# Shaping a nanobody against a Devosia TIGR02301 family protein

The target is a TIGR02301 family protein from Devosia.

Target sequence: MDAMARLFKAMIVMLTLGLSASPAMAIDPLYQREMERLAEIMGSLYFLQPLCKAGNTDWRAQMSDLISLDEPDEDRRQRLAGAFNGGYTAYARFHRACTPAAHEALTRLLAEAERTARDIHTRFAE

Starting nanobody, numbered sequentially like the target: QVQLQESGGGLVQAGGSLRLSCAASGSSEYIFQMGWYRQAPGKQREFVAISRDGTTEYAGSVKGRFTISRDNAKNTVYLQMNSLEPEDTAVYYCNVEAFLEDYWGQGTQVTVSA

Folding the sequences together gives this model.
């Protein structure tokens, strides 16, 4: 978990270094949809990881770091917040214990988070 | 920014009761958790109770005497404190965990006299 979280952080840092900020209008960056999915996954992990006692990664802190690096405008920040909260409530509403299904979801979401972060980095590393 | 307004503290005799409340306002942020901590003179701040996702957790020293409840429509958390003991004397702090920030109240004094 810690190694994956550190790799995840490193990939996000590389993404922000490879992206130019647009000074003109409030146009979404090309990675906005992927970033919203990533925020949603982090929200789901923020609920599931403690429920299943599956590591020590603080996904809310990771989301905070992502926001600090991306420096979104207020509209984008609110959509990322909504995605994170939506990911959390999607599991919190119906899951009271770490069932096998919850554990499977946790595993799949960790893998998807890594792929999504890699896809964002790959699309904008040029 | 979330703003917290605490109320309900005061002076009470041992065996008495108090009800603390804490209302969160000022932002539409989703609130993950609301809770209470306390700090007695010369001691570290300690956990009292939390309410998260319809569940509650209590410090062992207050279990059975204190009850936390939450009104999500009002973003307000309550702490019903029964069978108060002098050892419960402390400043009680409301804590709110929202999207990216933890918020703390300014504290309310609870004093339990023998």
């Amino acid at each position: 978990m810690d190694a994956m979280a550190r790799l995840f952080k490193a990939m996000i840092v590389m993404l922000t270094l490879g992206l130019s900020a647009s000074p003109a209008m409030a146009i979404d960056p090309l990675y906005q949809r992927e970033m919203e999915r990533l925020a949603e996954i982090m929200g789901s992990l923020y609920f599931l990881q403690p429920l299943c006692k599956a590591g020590n990664t603080d996904w809310r802190a990771q989301m905070s770091d992502l926001i600090s690096l991306d420096e979104p405008d207020e509209d984008r920040r609110q959509r990322l917040a909504g995605a994170f909260n939506g990911g959390y409530t999607a599991y919190a509403r119906f899951h009271r214990a770490c069932t096998p299904a919850a554990h499977e979801a946790l595993t799949r979401l960790l893998a998807e988070a890594e792929r999504t972060a890699r896809d964002i980095h790959t699309r904008f590393a040029e | 920014q979330v703003q917290l307004q605490e109320s309900g503290g005061g002076l009470v005799q041992a065996g008495g009761s108090l009800r603390l409340s804490c209302a969160a306002s000022g932002s539409s942020e989703y609130i993950f958790q609301m809770g209470w901590y306390r700090q007695a003179p010369g001691k570290q701040r300690e956990f009292v109770a939390i309410s998260r996702d319809g569940t509650t957790e209590y410090a062992g020293s207050v279990k059975g005497r204190f009850t936390i409840s939450r009104d999500n429509a009002k973003n307000t958390v309550y702490l019903q404190m029964n069978s108060l003991e002098p050892e419960d004397t402390a400043v009680y702090y409301c804590n709110v965990e929202a999207f990216l920030e933890d918020y703390w109240g300014q504290g309310t004094q609870v004093t339990v006299s023998a």

Every structure and every effect on binding described here comes from computation rather than experiment.

## Step 1: D53E and D102K

Our first template is the starting nanobody. Its Asp53 hydrogen-bonds to and rests against the target's Tyr88, and its Asp102 forms a salt bridge with the target's Arg60. Would D53E with D102K be predicted to bind less well?

Yes, far less well, and no reliable pose emerges. Lysine puts a positive charge where an acid faced arginine, so repulsion is a plausible cause. The template stays.

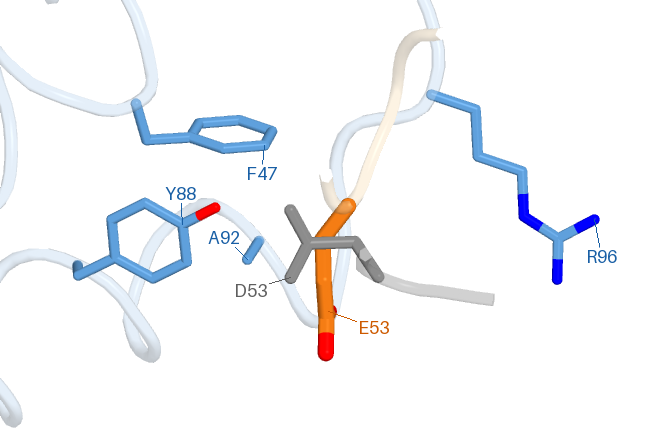
D53E near the target's Phe47, Tyr88 and Arg96, with the old side chain gray, the new one orange and target residues blue. Only one of the repeated predictions is pictured each time, with dashes for its possible hydrogen bonds; the discussion ignores those that don't recur across predictions.

## Step 2: D53E and F99G

Binder Asp53 sits against target Tyr88. Binder Phe99 lies on the target's Met63, Ala81 and Phe84, its backbone bonded to Arg60. What is the predicted outcome of D53E with F99G?

An improvement, giving a new template. Glu53 lies against target Phe47, Gly99 keeps the backbone bond, and binder Glu97 gains a salt bridge to Arg60, while some other contacts lapse. Glycine may let the CDR3 loop settle more comfortably, though either substitution could be responsible.

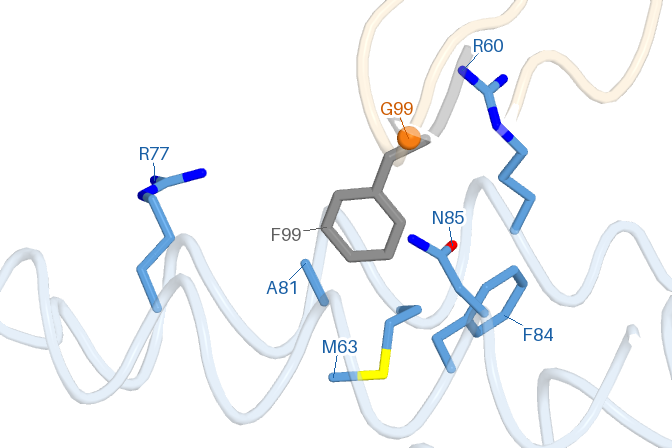
F99G beside the target's Arg60, Met63, Ala81 and Phe84.

## Step 3: E97Q and E101T

Binder Glu97 hydrogen-bonds to target Tyr46 and pairs with Arg60, which also bonds to the backbone of binder Glu101. Does E97Q with E101T strengthen predicted binding?

No, it stays roughly where it was, and we keep the template. Gln97 loses the salt bridge but still bonds to Tyr46 and leans on Arg60, while Thr101 preserves the backbone bond. Those surviving contacts may suffice in this design.

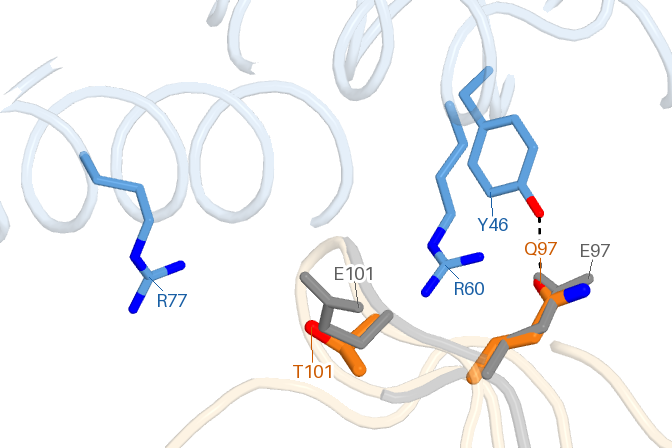
E97Q and E101T with the target's Tyr46, Arg60 and Arg77.

## Step 4: Y30H and D102T

In CDR1, binder Tyr30 rests on target Tyr88 and Thr89, while binder Asp102 pairs with Arg60. We want a design at least as good as the template. Is Y30H with D102T expected to clear that bar?

No, it falls far short. His30 retains only Tyr88, and Thr102 just grazes Arg60. The missing salt bridge is the likelier cause, since threonine offers no charge.

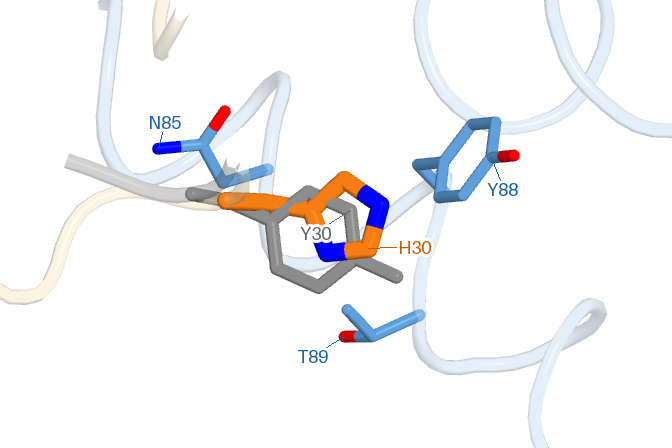
Y30H near the target's Asn85, Tyr88 and Thr89.

## Step 5: G99L and D102R

Binder Gly99 holds target Arg60 through its backbone, and Asp102 holds it by charge. As we decide what to keep, should we expect G99L with D102R to bind worse?

Yes, far worse, with no dependable pose. Arginine facing arginine should repel, and leucine may crowd the loop. We keep neither.

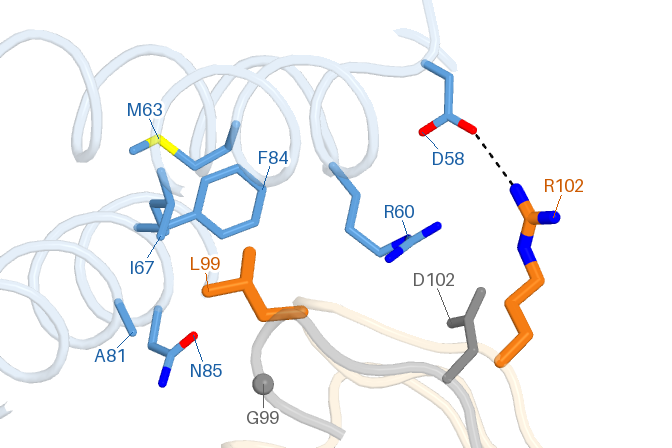
G99L and D102R amid the target's Asp58, Arg60, Met63 and Phe84.

## Step 6: E29D and Y30G

Binder Glu29 hydrogen-bonds to target Asn85, and Tyr30 lies on Tyr88 and Thr89. Would E29D with Y30G be predicted to bind less well?

No, it would bind better, and it becomes the template. Asp29 keeps the Asn85 bond, Gly30 makes no lasting contact, and the backbone of binder Phe32 gains a hydrogen bond to Tyr88. Together, the smaller residues may let CDR1 fit closer to the target's helix.

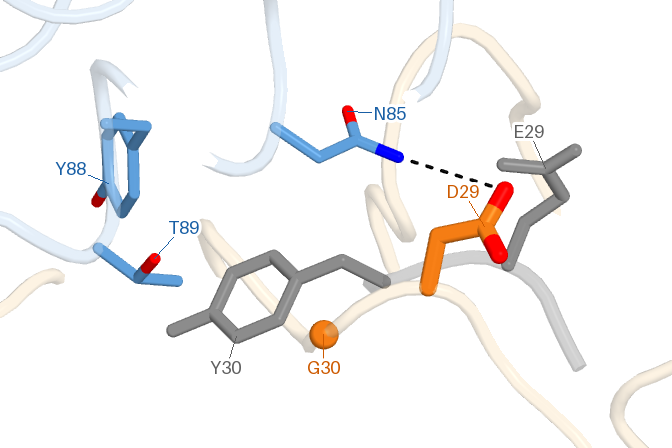
Y30G and E29D beside the target's Asn85, Tyr88 and Thr89.

## Step 7: E97W and L100F

Binder Glu97 engages target Tyr46 and Arg60. Binder Leu100 now covers Met63, Ala81 and Phe84, with a backbone bond to Arg60. What does E97W with L100F do to predicted binding?

It reduces it sharply, so the template stands. The nanobody docks differently, with Trp97 against target Tyr46, Phe84, Asn85 and Tyr88, and Phe100 spreading to Ile67, Arg77 and Leu80. The broader packing apparently cannot replace the lost polar bonds.

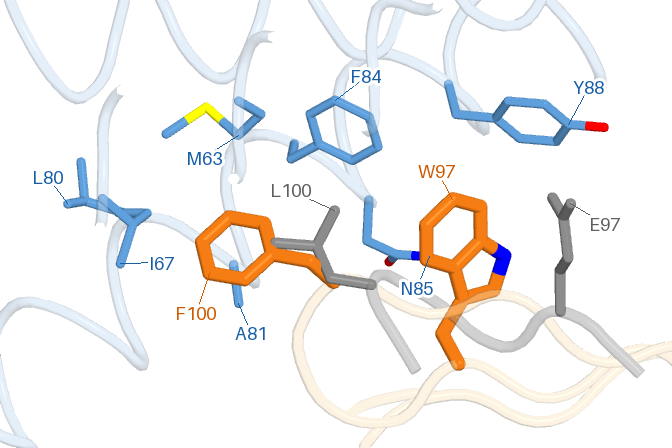
L100F and E97W among the target's Met63, Ile67, Phe84 and Tyr88.

## Step 8: E53D and E97R

Binder Glu53 touches target Phe47 and, in this template, pairs with Arg96. Binder Glu97 bonds to Tyr46 and pairs with Arg60. Does E53D with E97R strengthen the predicted hold?

No, it weakens it, and both are dropped. Asp53 returns to Tyr88, and binder Phe32 loses its backbone bond there. Arg97 still bonds to Tyr46 but brings positive charge close to Arg60. Giving up both salt bridges probably contributes.

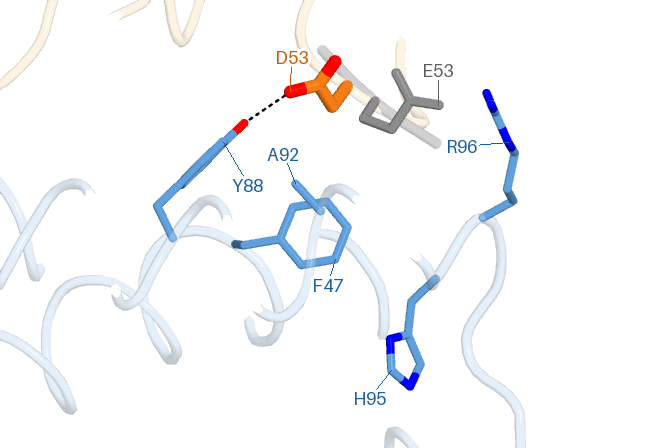
E53D near the target's Phe47, Tyr88 and Arg96.

## Step 9: D29N and D102L

Binder Asp29 hydrogen-bonds to target Asn85, and Asp102 pairs with Arg60. Can D29N with D102L be expected at least to match the template?

No, it misses by a wide margin and finds no convincing pose. Asparagine can still form hydrogen bonds, whereas leucine offers arginine no polar partner, so suspicion falls mainly on position 102.

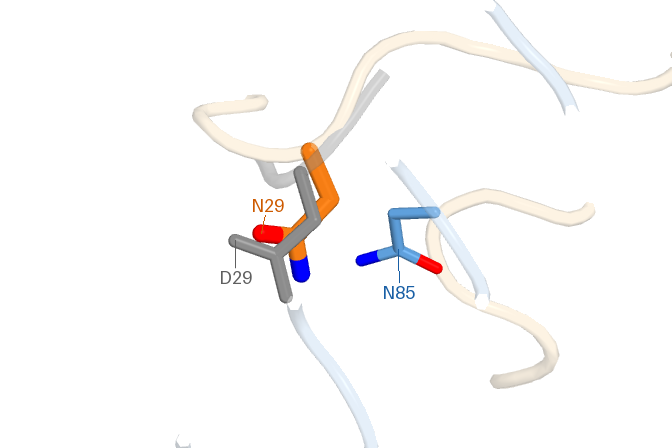
D29N by the target's Asn85, with the variant laid onto the earlier design's pose.

## Step 10: F32Y and T55S

Binder Phe32 nestles among target Tyr46, Arg60, Phe84, Asn85 and Tyr88, while binder Thr55 only brushes Pro50 and Leu51. Should we expect F32Y with T55S to bind worse?

No, it should bind better, and we adopt it as the template. Tyr32 keeps the aromatic packing and hydrogen-bonds to Asn85, as does the backbone of binder Gly30. Ser55 has no persistent contact, so the tyrosine hydroxyl is the likelier contributor, though it is not tested alone.

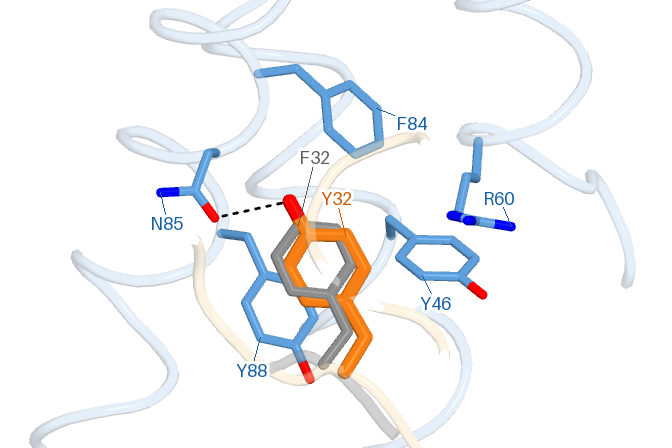
F32Y among the target's Tyr46, Arg60, Phe84, Asn85 and Tyr88.

## Step 11: G99R and E101R

Binder Gly99 and Glu101 both meet target Arg60 through backbone hydrogen bonds. Would G99R with E101R be predicted to bind less well?

Yes, much less well, and the pose becomes uncertain. Although these bonds use the backbone, side chains can still matter: the arginines add bulk and positive charge near Arg60, probably unsettling the loop. The template stays.

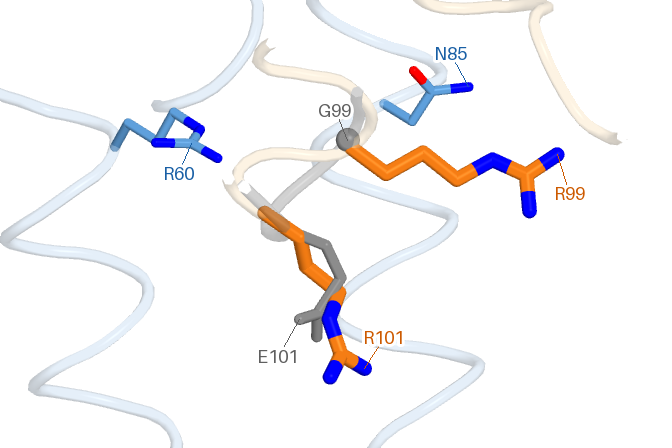
E101R and G99R near the target's Arg60 and Asn85, with the variant laid onto the earlier design's pose.

## Step 12: Y32F and G54A

Binder Tyr32 sits among the target's aromatic rings and bonds to Asn85, while binder Gly54 skims Arg96. What outcome is predicted for Y32F with G54A?

A reduction, so we keep the template. Phe32 still packs, but the hydrogen bonds to Asn85 from positions 32 and 30 disappear, and Ala54 only grazes target Leu51 and Arg96. This supports a role for the hydroxyl, although alanine may share the blame.

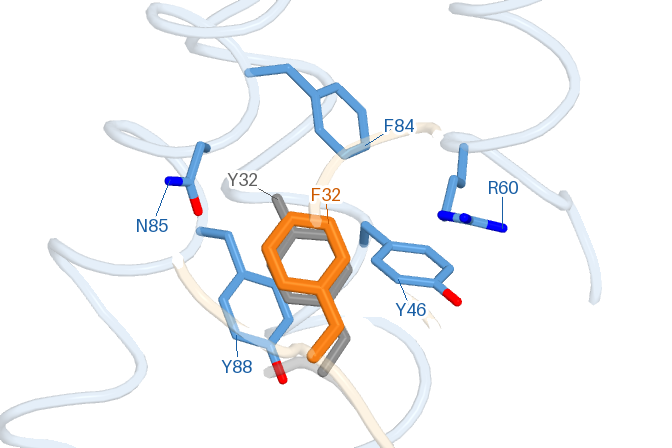
Y32F with the target's Tyr46, Phe84, Asn85 and Tyr88.

## Step 13: E97Q and E101S

Binder Glu97 still engages target Tyr46 and Arg60, and the Glu101 backbone bonds to Arg60. Does E97Q with E101S strengthen predicted binding?

No, binding gets much weaker, and the pair is dropped. Gln97 and Ser101 keep the hydrogen bonds, but the salt bridge goes and binder Asp29 leaves target Asn85. The contacts do not explain the contrast with step 3; the changed template or serine in place of threonine could matter.

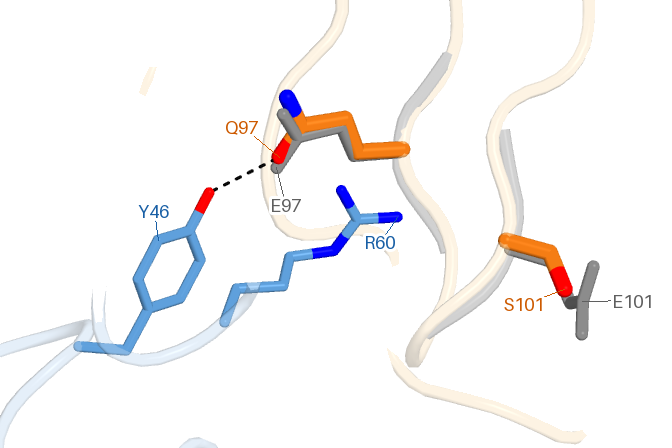
E97Q and E101S beside the target's Tyr46 and Arg60.

## Step 14: R52P and L100Q

Binder Arg52 lightly touches target Tyr46 and Pro50, and Leu100 covers Met63, Ala81 and Phe84. Is R52P with L100Q expected to hold its own against the template?

No, it falls well below, without a trustworthy pose. Glutamine is a polar visitor to a greasy patch, and proline could distort CDR2. Either might account for the loss.

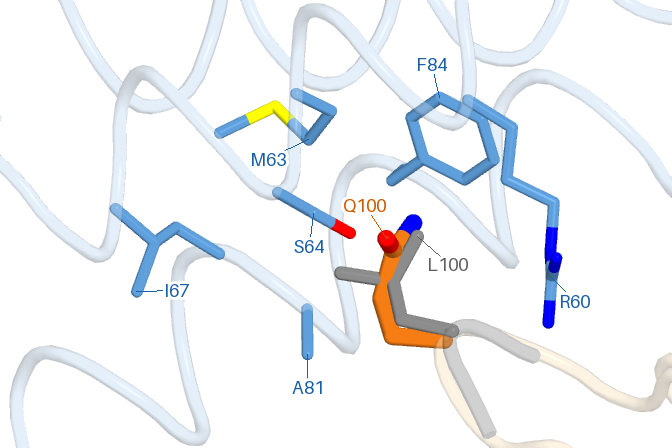
L100Q near the target's Met63, Ala81 and Phe84, with the variant laid onto the earlier design's pose.

## Step 15: D29G and L100N

Binder Asp29 rests against target Asn85, and Leu100 occupies the hydrophobic patch around Met63. Should D29G with L100N be expected to bind worse?

Yes, far worse, so it is set aside. No pose is reliable enough to inspect, but asparagine, short and polar, probably suits that patch poorly, and glycine removes the side chain beside Asn85.

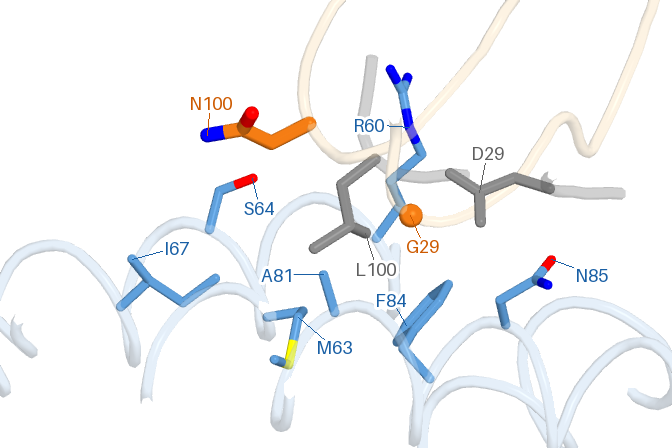
L100N and D29G with the target's Met63, Ala81, Phe84 and Asn85.

## Step 16: E97D and G99E

Binder Glu97 spans target Tyr46 and Arg60, and the Gly99 backbone bonds to Arg60. Would E97D with G99E be predicted to bind less well?

Yes, by a long way, with no settled pose, and the template stays. Extra negative charge is apparently not enough. Aspartate may be too short to reach both partners, and glutamate may crowd the space glycine leaves free.

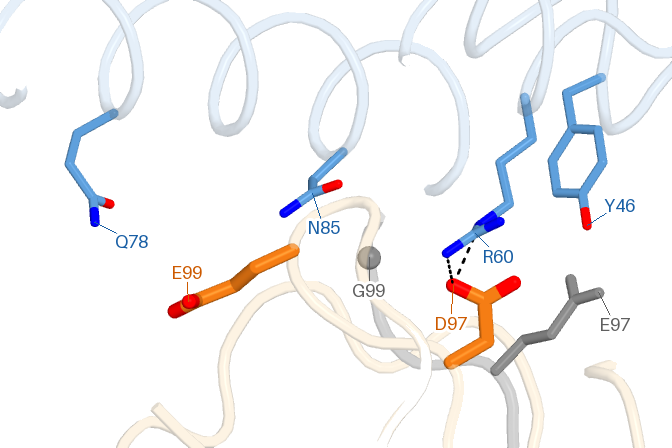
E97D and G99E near the target's Tyr46, Arg60 and Asn85.

## Step 17: Y32Q and E97Q

Binder Tyr32 packs against target Tyr46, Arg60, Phe84 and Tyr88 and bonds to Asn85, while Glu97 pairs with Arg60. What is the predicted effect of Y32Q with E97Q?

A large reduction, and neither is kept. Gln32 bonds to Arg60 and stays on Tyr88 but leaves Tyr46 and Phe84. CDR1 lets go of Asn85, and Gln97 lacks the salt bridge. Losing the ring likely compounds losing the charge.

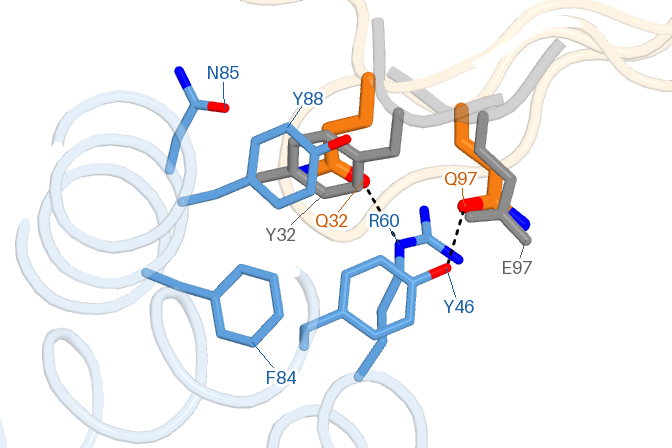
Y32Q and E97Q among the target's Tyr46, Arg60, Phe84 and Tyr88.

## Step 18: E53Q and L100I

Binder Glu53 lies on target Phe47, and Leu100 on Met63, Ala81 and Phe84. Does E53Q with L100I tighten the predicted grip?

No, it loosens it, leaving the template in place. Gln53 adds hydrogen bonds to the target backbone at Ala92 and His95. Ile100 gains a backbone bond to Arg60 but loses Met63. Isoleucine's earlier branch may fit less well, or the charge at position 53 may be missed.

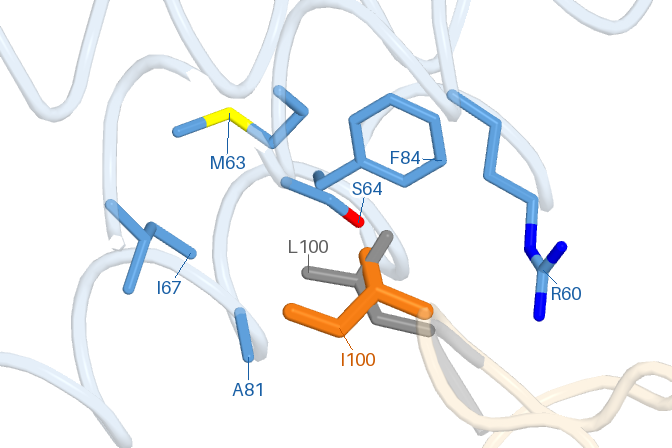
L100I beside the target's Arg60, Met63, Ala81 and Phe84.

## Step 19: D29F and G99L

Binder Asp29 touches target Asn85, and Gly99 bonds to Arg60 through its backbone. Is D29F with G99L expected to equal or surpass the template?

No, it falls far short. The nanobody shifts, carrying Phe29 to target Ile67 and Ser68, while Leu99 takes up the patch around Met63, Ala81 and Phe84. The added bulk seems to favor a different, poorer arrangement.

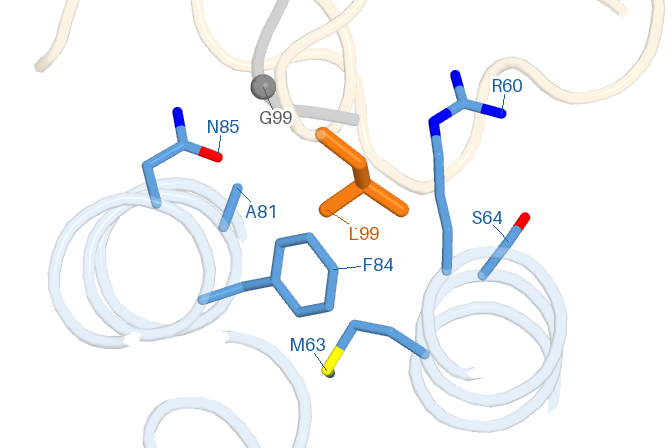
G99L near the target's Arg60, Met63, Ala81 and Phe84.

## What does this target want?

The best design is the template from step 10, carrying E29D, Y30G, F32Y, D53E, T55S and F99G. It is predicted to bind far better than the starting nanobody, with a confidently modelled interface.

Final sequence: QVQLQESGGGLVQAGGSLRLSCAASGSSDGIYQMGWYRQAPGKQREFVAISREGSTEYAGSVKGRFTISRDNAKNTVYLQMNSLEPEDTAVYYCNVEAGLEDYWGQGTQVTVSA

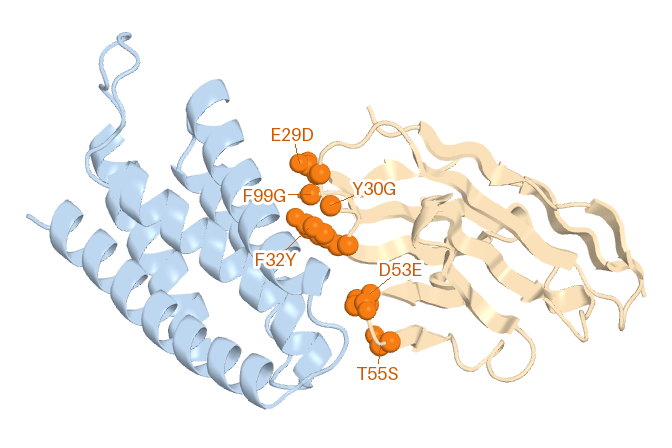
The final complex, with the target pale blue, the binder pale orange and side chains that differ from the start as orange spheres.

Because substitutions came in pairs, individual preferences remain inferences. The predictions favor a CDR3 that surrounds the target's Arg60, with salt bridges from Glu97 and Asp102 and backbone bonds from Gly99 and Glu101. Every variant lacking Asp102 fares much worse. Glu97 also reaches target Tyr46, and glutamine there is tolerated in only one setting. Binder position 100 suits leucine, which covers the target's Met63, Ala81 and Phe84.

In CDR1, the predictions favor tyrosine at 32, with its ring among target Tyr46, Phe84 and Tyr88 and a hydrogen bond to Asn85, supported by compact Asp29 and Gly30. In CDR2, they favor Glu53 against target Phe47.

They argue against positive charge near Arg60, polar residues at binder position 100, and bulky side chains at 29 or 99, even when that bulk makes new contacts.